# Tuning an antibody interface on a CxxC motif-containing protein

The target is a CxxC motif-containing protein from Oceanotoga, possibly just one domain of it. The binder, an antibody Fv, sits on a C-terminal loop region and the adjoining helix.

Target sequence: MVKLTCIVCPNSCELNIEKEKNEYIITGNKCKRGYYFALNELKDPRRTICTTIKTIFKDKPRLSVKTNSEVPKNKIFEIMQNINKFILKEKIEPGSIVLKNVCNTGVDIITTDEIE

Starting Fv: VH: EVQLVESGGNLVQPGGSLRLSCEVSGFTISKVQMSWVRQAPGQGLEWLSIILRKGEIYYAESVKDRFTISRPDSKNTLYLQMNSLRAEDTGTYFCARSETVVTYAMDVWGQGTTVTVSS VL: DIQMTQSPSSLSASVGDRVTITCQASQDVIIQLNWYQQKPGKAPKLLIYGADMLHTGVSSKFSGSGSGTHFTLTISSLQPEDIATYYCQQSYDLPSSFGGGTKVEIK

Predicted complex (target, then binder):
Amino acid sequence: MVKLTCIVCPNSCELNIEKEKNEYIITGNKCKRGYYFALNELKDPRRTICTTIKTIFKDKPRLSVKTNSEVPKNKIFEIMQNINKFILKEKIEPGSIVLKNVCNTGVDIITTDEIE
Amino acid sequence: EVQLVESGGNLVQPGGSLRLSCEVSGFTISKVQMSWVRQAPGQGLEWLSIILRKGEIYYAESVKDRFTISRPDSKNTLYLQMNSLRAEDTGTYFCARSETVVTYAMDVWGQGTTVTVSS
Amino acid sequence: DIQMTQSPSSLSASVGDRVTITCQASQDVIIQLNWYQQKPGKAPKLLIYGADMLHTGVSSKFSGSGSGTHFTLTISSLQPEDIATYYCQQSYDLPSSFGGGTKVEIK
């Protein structure tokens, strides 16, 4: 049994999920949206990544970056490895694109801070 | 649609000058890095110059002090001023965009403009 | 300056063959190496960035590998539309530099 807290509405239902014969049985939801939230979380968990990238600048050796959308949870490690391979070598503003379509997710890595 | 269009290529005598233009559409030129790359007839690619997002400029040693890259803020156009031209400057000149701040991979290119330096 | 040496300078292969092109840097560029395809009379086209990252819209028959000073571009099954010259580019330092190119032809 897996337990999740539904985040779709203010009720914050405690959802219970059991697997039987390659099917998922979801209980505890008060509405259909809670059912589909639980199902979707099991089948395709997604997360936003917030991390840092190396820079050549002594006064700011690491700069904050994030994914501009959610990515599959099973790709987080690979995406982190790819970010860590690079070094930022120029001055930038927030929202600058670091990598595009990272690990073939359709998602970009962007800066969330600046170097002036 | 993202597009780069070079112009200004011509026949010039050695010692002459030319200004190349690269008109940009579909993005703001100051939000990316912009490069000039040339290719002599039958030869490989030669990187010439880049202007970074914040205006820092680099040149290949072969063109340093003779070529000047610029992008006036109001025009969304990249320029390459070429002075003291030599026969070895003959070739096709491409402008190119790099959008990501760590790879400098040139993902969009113009079709090029041809410069011939000959007596 | 970082010198880039590409090999071979040209090659001929049969349709369906696996083709491998190499690029050697004169000093460590970590993974900051990009690959381009240029068809005759056309502008170059980006294939691979950061040694092994496929550019959006590029066929997965192209793959890159390597780090440090030795890099490869692989075409898994050569087709007539892949006839082109291929270039590597280091982007570790500015000024950047290209390899000399590899001309790929079909026998």

Heavy- and light-chain residues carry the prefixes H: and L: and are numbered sequentially along each chain; unprefixed residues are the target's. All structures and effects on binding here are computed, not measured. Each design mutates the baseline, the best Fv so far, and is compared with it.

## Design 1

With methionine in place of H:Thr103 (CDR-H3) and valine in place of L:Asp52 (CDR-L2), the modelled interface deteriorates. Methionine packs on Phe86 just as threonine does, while valine gives up the aspartate's glancing contact with Lys85. Elsewhere, H:Glu99 leaves Ile97 and L:Thr56 loses its hydrogen bond to Asn101. Neither mutation is kept.

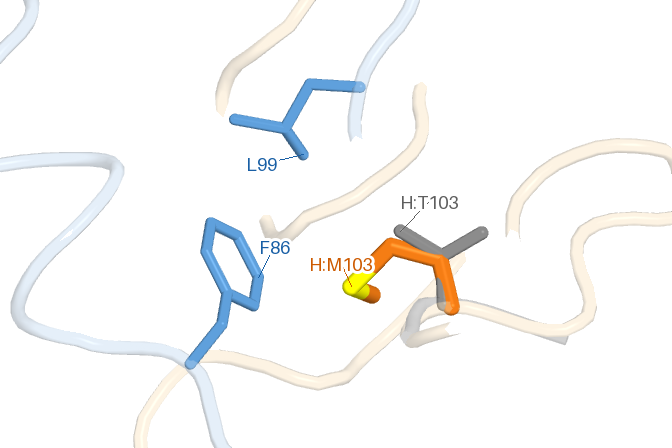
Methionine in place of H:Thr103 near Phe86 and Leu99, with the old side chain gray, the new one orange and target residues blue. Here and below, any dashes link polar atoms that lie close in one sampled model; only those that persist from model to model count as bonds in the text.

## Design 2

Glutamine in place of both H:Arg53 (CDR-H2) and L:Ile31 (CDR-L1) is favored by the calculation, and the pair enters the baseline. H:Gln53 gives up arginine's salt bridge to Glu93 but keeps the hydrogen bond to Ser96 and adds a backbone one to Glu90. Neighboring H:Lys54, already paired with Glu93, now packs on it too, perhaps making the arginine's charge dispensable. L:Gln31 keeps Lys85 but lets go of Phe86. Either mutation could account for the gain.

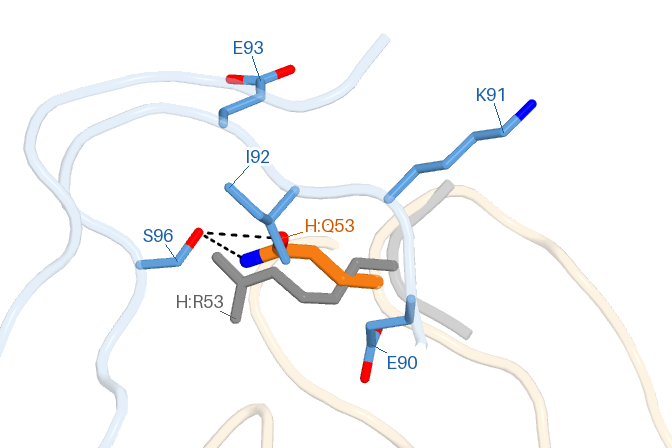
Glutamine in place of H:Arg53, with Glu90, Glu93 and Ser96.

## Design 3

Tryptophan in place of H:Thr100, in CDR-H3, is predicted to impair binding. Threonine lies against Val98, Leu99 and Lys100; the indole loses Val98, and the bond from L:Thr56 to Asn101 disappears. The ring is probably too large to sit close to this stretch of chain, and threonine stays.

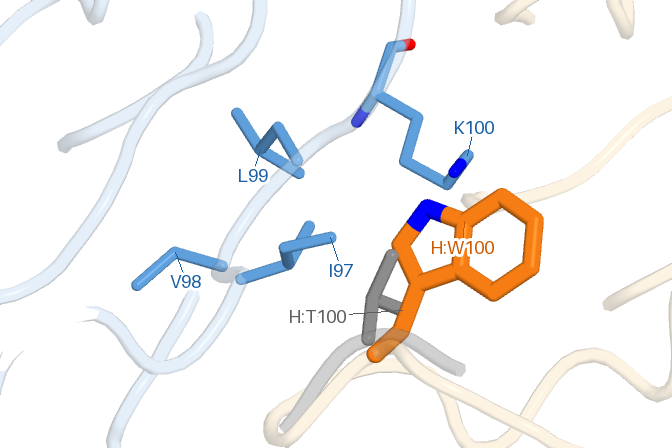
Tryptophan in place of H:Thr100, beside Ile97 through Lys100.

## Design 4

Tyrosine in place of H:Thr100 also comes out behind in the prediction and is dropped. It retains only Lys100 of threonine's partners. Packing shifts around Glu90, and hydrogen bonds from H:Tyr104 to Glu90 and from L:Thr56 to Asn101 are lost. Again, bulk seems the likely problem.

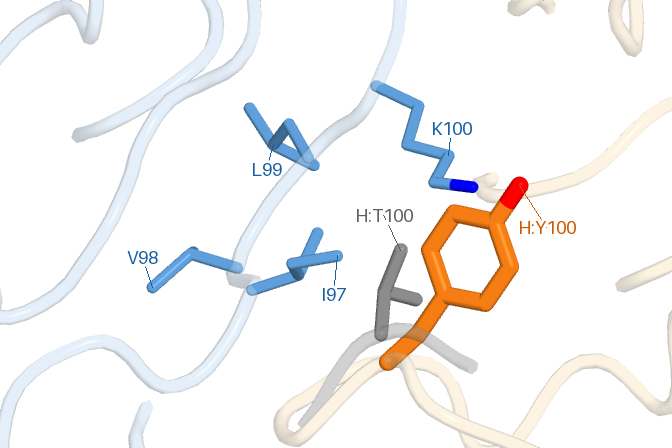
Tyrosine in place of H:Thr100, beside Ile97 through Lys100.

## Design 5

Tryptophan in place of H:Thr103, with threonine in place of L:Met53 (CDR-L2), is strongly disfavored by the calculation. The indole keeps Phe86 and reaches Leu99, but L:Thr53 only grazes Asn82, where methionine covers Asn82, Lys85 and Phe86. H:Glu99 also loses Ile97 and H:Val102 loses Val98, suggesting that CDR-H3 is unseated. The baseline stands.

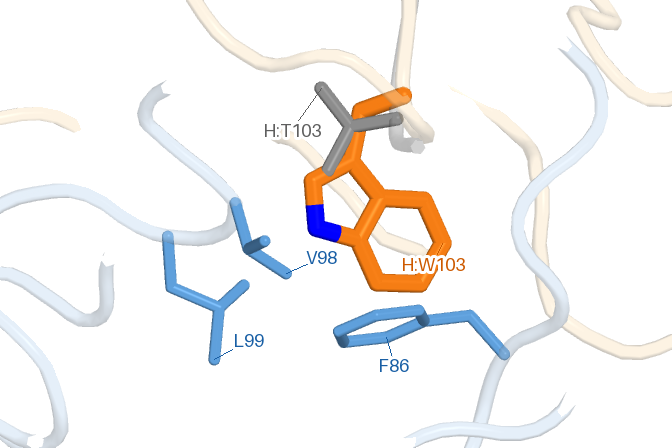
Tryptophan in place of H:Thr103, with Phe86, Val98 and Leu99.

## Design 6

Arginine in place of H:Val101 and phenylalanine in place of H:Val102, both in CDR-H3, are together expected to reduce affinity. Arginine preserves valine's packing and main-chain bond to Ile97, and adds a hydrogen bond to that backbone. Phenylalanine extends beyond Phe86, Leu88 and Val98 to Ile53, Ile87 and Leu99, and pairs main chains with Val98.

These richer contacts do not explain the result. Placing a charge among Leu88, Ile92 and Val98 may be costly, and H:Gln53 loses its bond to Glu90 as H:Glu99 leaves Ile97. Both valines stay.

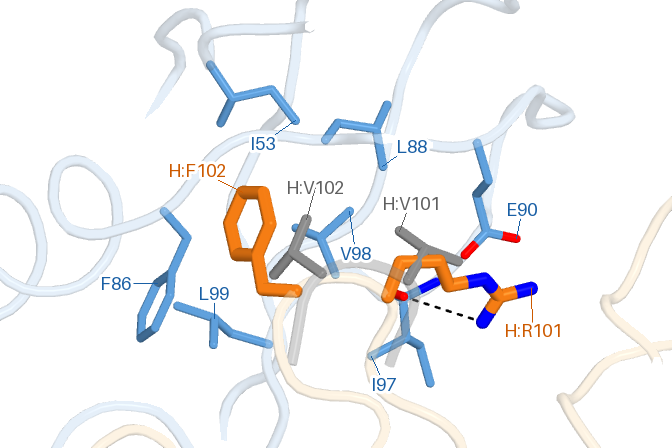
Arginine in place of H:Val101 and phenylalanine in place of H:Val102, with Phe86, Leu88, Ile97 and Val98.

## Design 7

With glutamate in place of H:Ala105 (CDR-H3) and tyrosine in place of L:Gln32 (CDR-L1), the modelled interface improves, and both are carried forward. Tyrosine keeps glutamine's packing on Phe86 and adds a hydrogen bond to the Ile87 backbone, a natural role for a ring tipped with a hydroxyl. L:Gln31 now bonds to Lys85 and packs on Phe86. Neither residue at H:105 steadily touches the target, so the visible gains lie in CDR-L1, though an indirect contribution from glutamate remains possible.

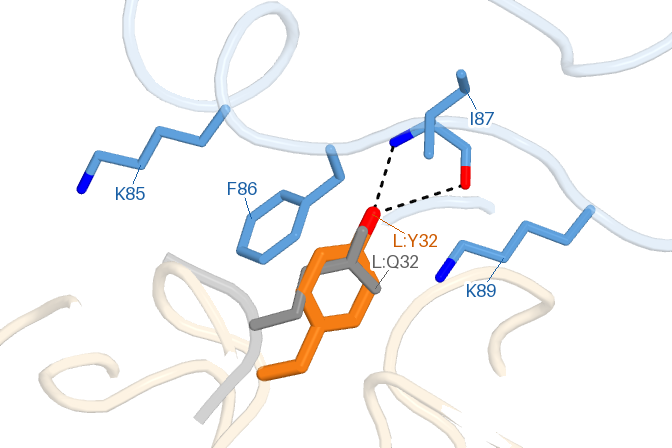
Tyrosine in place of L:Gln32, with Lys85, Phe86, Ile87 and Lys89.

## Design 8

Alanine in place of H:Gln53 leaves predicted binding essentially unchanged. Yet glutamine's hydrogen bonds to Glu90, Glu93 and Ser96 and its packing on Ile92 all vanish, as does the bond from H:Gln33 to Glu90. Such polar contacts may barely repay the cost of shedding water. Glutamine remains in the baseline.

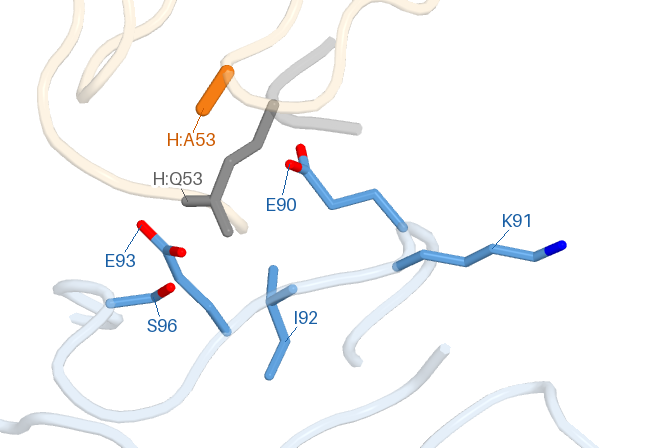
Alanine in place of H:Gln53, with Glu90, Ile92, Glu93 and Ser96.

## Design 9

Serine in place of H:Thr100 is predicted to improve binding and joins the baseline. Threonine's packing on Val98 through Lys100 gives way to a hydrogen bond with the Val98 backbone. Lys100 gains a salt bridge to H:Asp107 and packing from L:Tyr49, though it also comes near the like-charged H:Arg97. Removing the methyl group plausibly allows a closer approach, consistent with the aromatics faring poorly here.

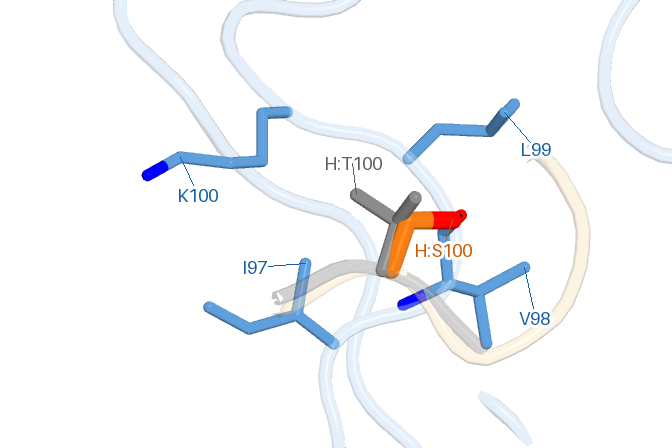
Serine in place of H:Thr100, beside Ile97 through Lys100.

## Design 10

Threonine in place of H:Ser100, combined with leucine in place of L:Tyr32, is disfavored by the calculation and set aside. Threonine resumes its old packing at the expense of the Val98 hydrogen bond, and the salt bridge from H:Asp107 to Lys100 goes. Leucine packs on Phe86 but has no hydroxyl for Ile87. The reversion undoes the previous gain, so leucine's own effect is uncertain.

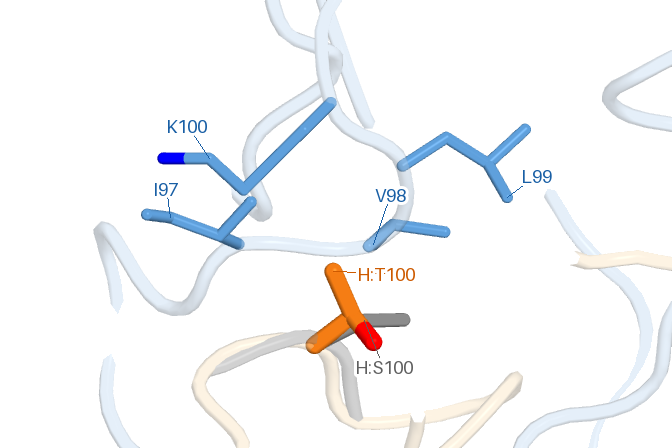
Threonine in place of H:Ser100, beside Ile97 through Lys100.

## Design 11

Serine in place of L:Met53 comes out level in the prediction, and methionine stays. Packing on Asn82, Phe86 and Leu99 dwindles to a brush with Asn82, apparently at little cost. This hints that the tryptophan drove the loss in design 5, although it is never tested alone.

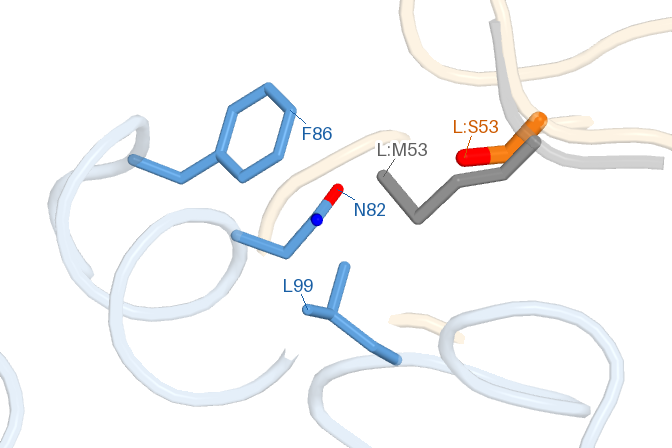
Serine in place of L:Met53, with Asn82, Phe86 and Leu99.

## Design 12

With isoleucine in place of H:Ser100 and glutamate in place of L:Tyr32, the modelled interface deteriorates sharply. Isoleucine packs like threonine and cannot hydrogen-bond to Val98 as serine does; H:Asp107 loses Lys100, and H:Glu99 loses Ile97. Glutamate keeps Phe86 and trades the Ile87 bond for a salt bridge to Lys89. That ion pair evidently cannot offset the losses, and both mutations are dropped.

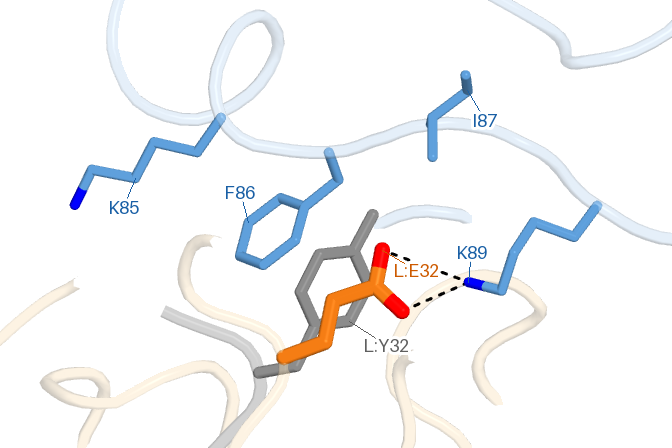
Glutamate in place of L:Tyr32, with Phe86, Ile87 and Lys89.

## Design 13

Tyrosine in place of both H:Gln33 (CDR-H1) and H:Arg97 (CDR-H3) comes out behind in the prediction. H:Tyr33 keeps the hydrogen bond to Glu90 and adds packing there, while H:Tyr97 removes the positive charge near Lys100 and makes no lasting target contact. Both look helpful, and the only lost bond, from H:Gln53 to Glu90, seemed dispensable in design 8. The contacts leave this result unexplained, and the baseline holds.

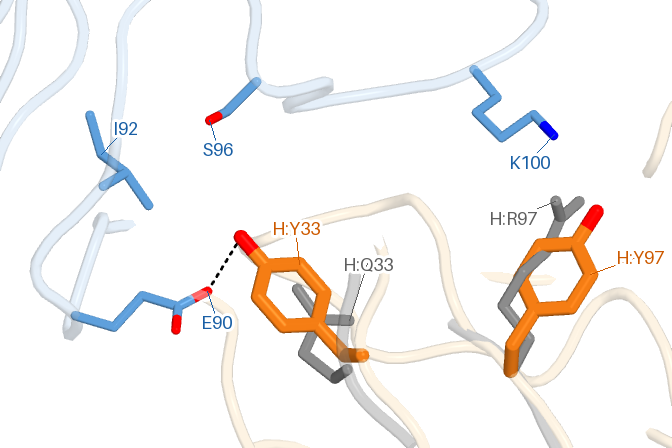
Tyrosine in place of H:Gln33 and H:Arg97, with Glu90, Ile92, Ser96 and Lys100.

## Design 14

Leucine in place of L:Ile30, in CDR-L1, is neutral in the calculation and is not adopted. Isoleucine's faint contact with Lys85 disappears, along with the hydrogen bond from L:Gln31 to that lysine. Neither appears to matter much.

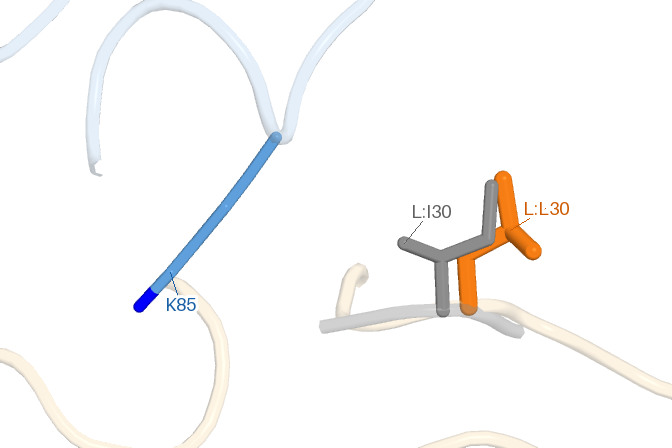
Leucine in place of L:Ile30, near Lys85.

## What the predictions favor

Design 9 is the best overall, far ahead of the start in the prediction and with a confidently modelled interface. It carries H:Gln53, H:Ser100, H:Glu105, L:Gln31 and L:Tyr32.

Final Fv: VH: EVQLVESGGNLVQPGGSLRLSCEVSGFTISKVQMSWVRQAPGQGLEWLSIILQKGEIYYAESVKDRFTISRPDSKNTLYLQMNSLRAEDTGTYFCARSESVVTYEMDVWGQGTTVTVSS VL: DIQMTQSPSSLSASVGDRVTITCQASQDVIQYLNWYQQKPGKAPKLLIYGADMLHTGVSSKFSGSGSGTHFTLTISSLQPEDIATYYCQQSYDLPSSFGGGTKVEIK

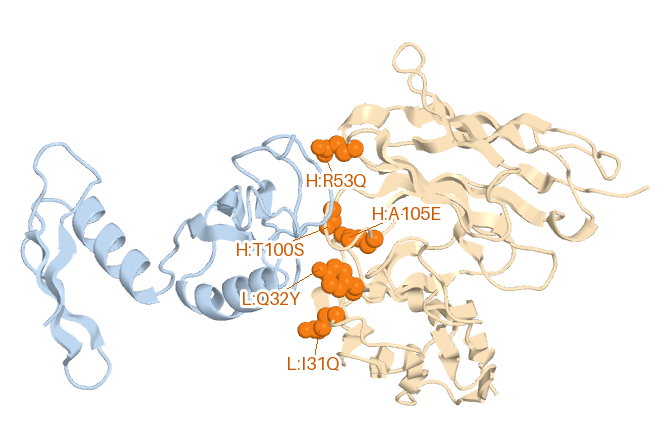
The final complex, with the target pale blue, the Fv pale orange and side chains that differ from the start as orange spheres.

CDR-H3 carries the center of the interface. H:Val101 and H:Val102 cover the hydrophobic patch of Phe86, Leu88, Ile92 and Val98, with H:Val101 paired to the Ile97 main chain. The clearest preference is at H:100, where a small hydroxyl side chain bonds to the Val98 backbone while H:Glu99 and H:Asp107 engage Lys100. At L:32, the predictions favor a tyrosine that packs on Phe86 and bonds to Ile87, though it arrives together with H:Glu105. H:53 and L:53 tolerate small residues, and L:30 accepts either isoleucine or leucine.

The calculations argue against bulk or branching at H:100 and, less directly, against enlarging H:101 through H:103. Extra contacts alone are a poor guide: this surface appears to want a compact CDR-H3 lying close to its backbone.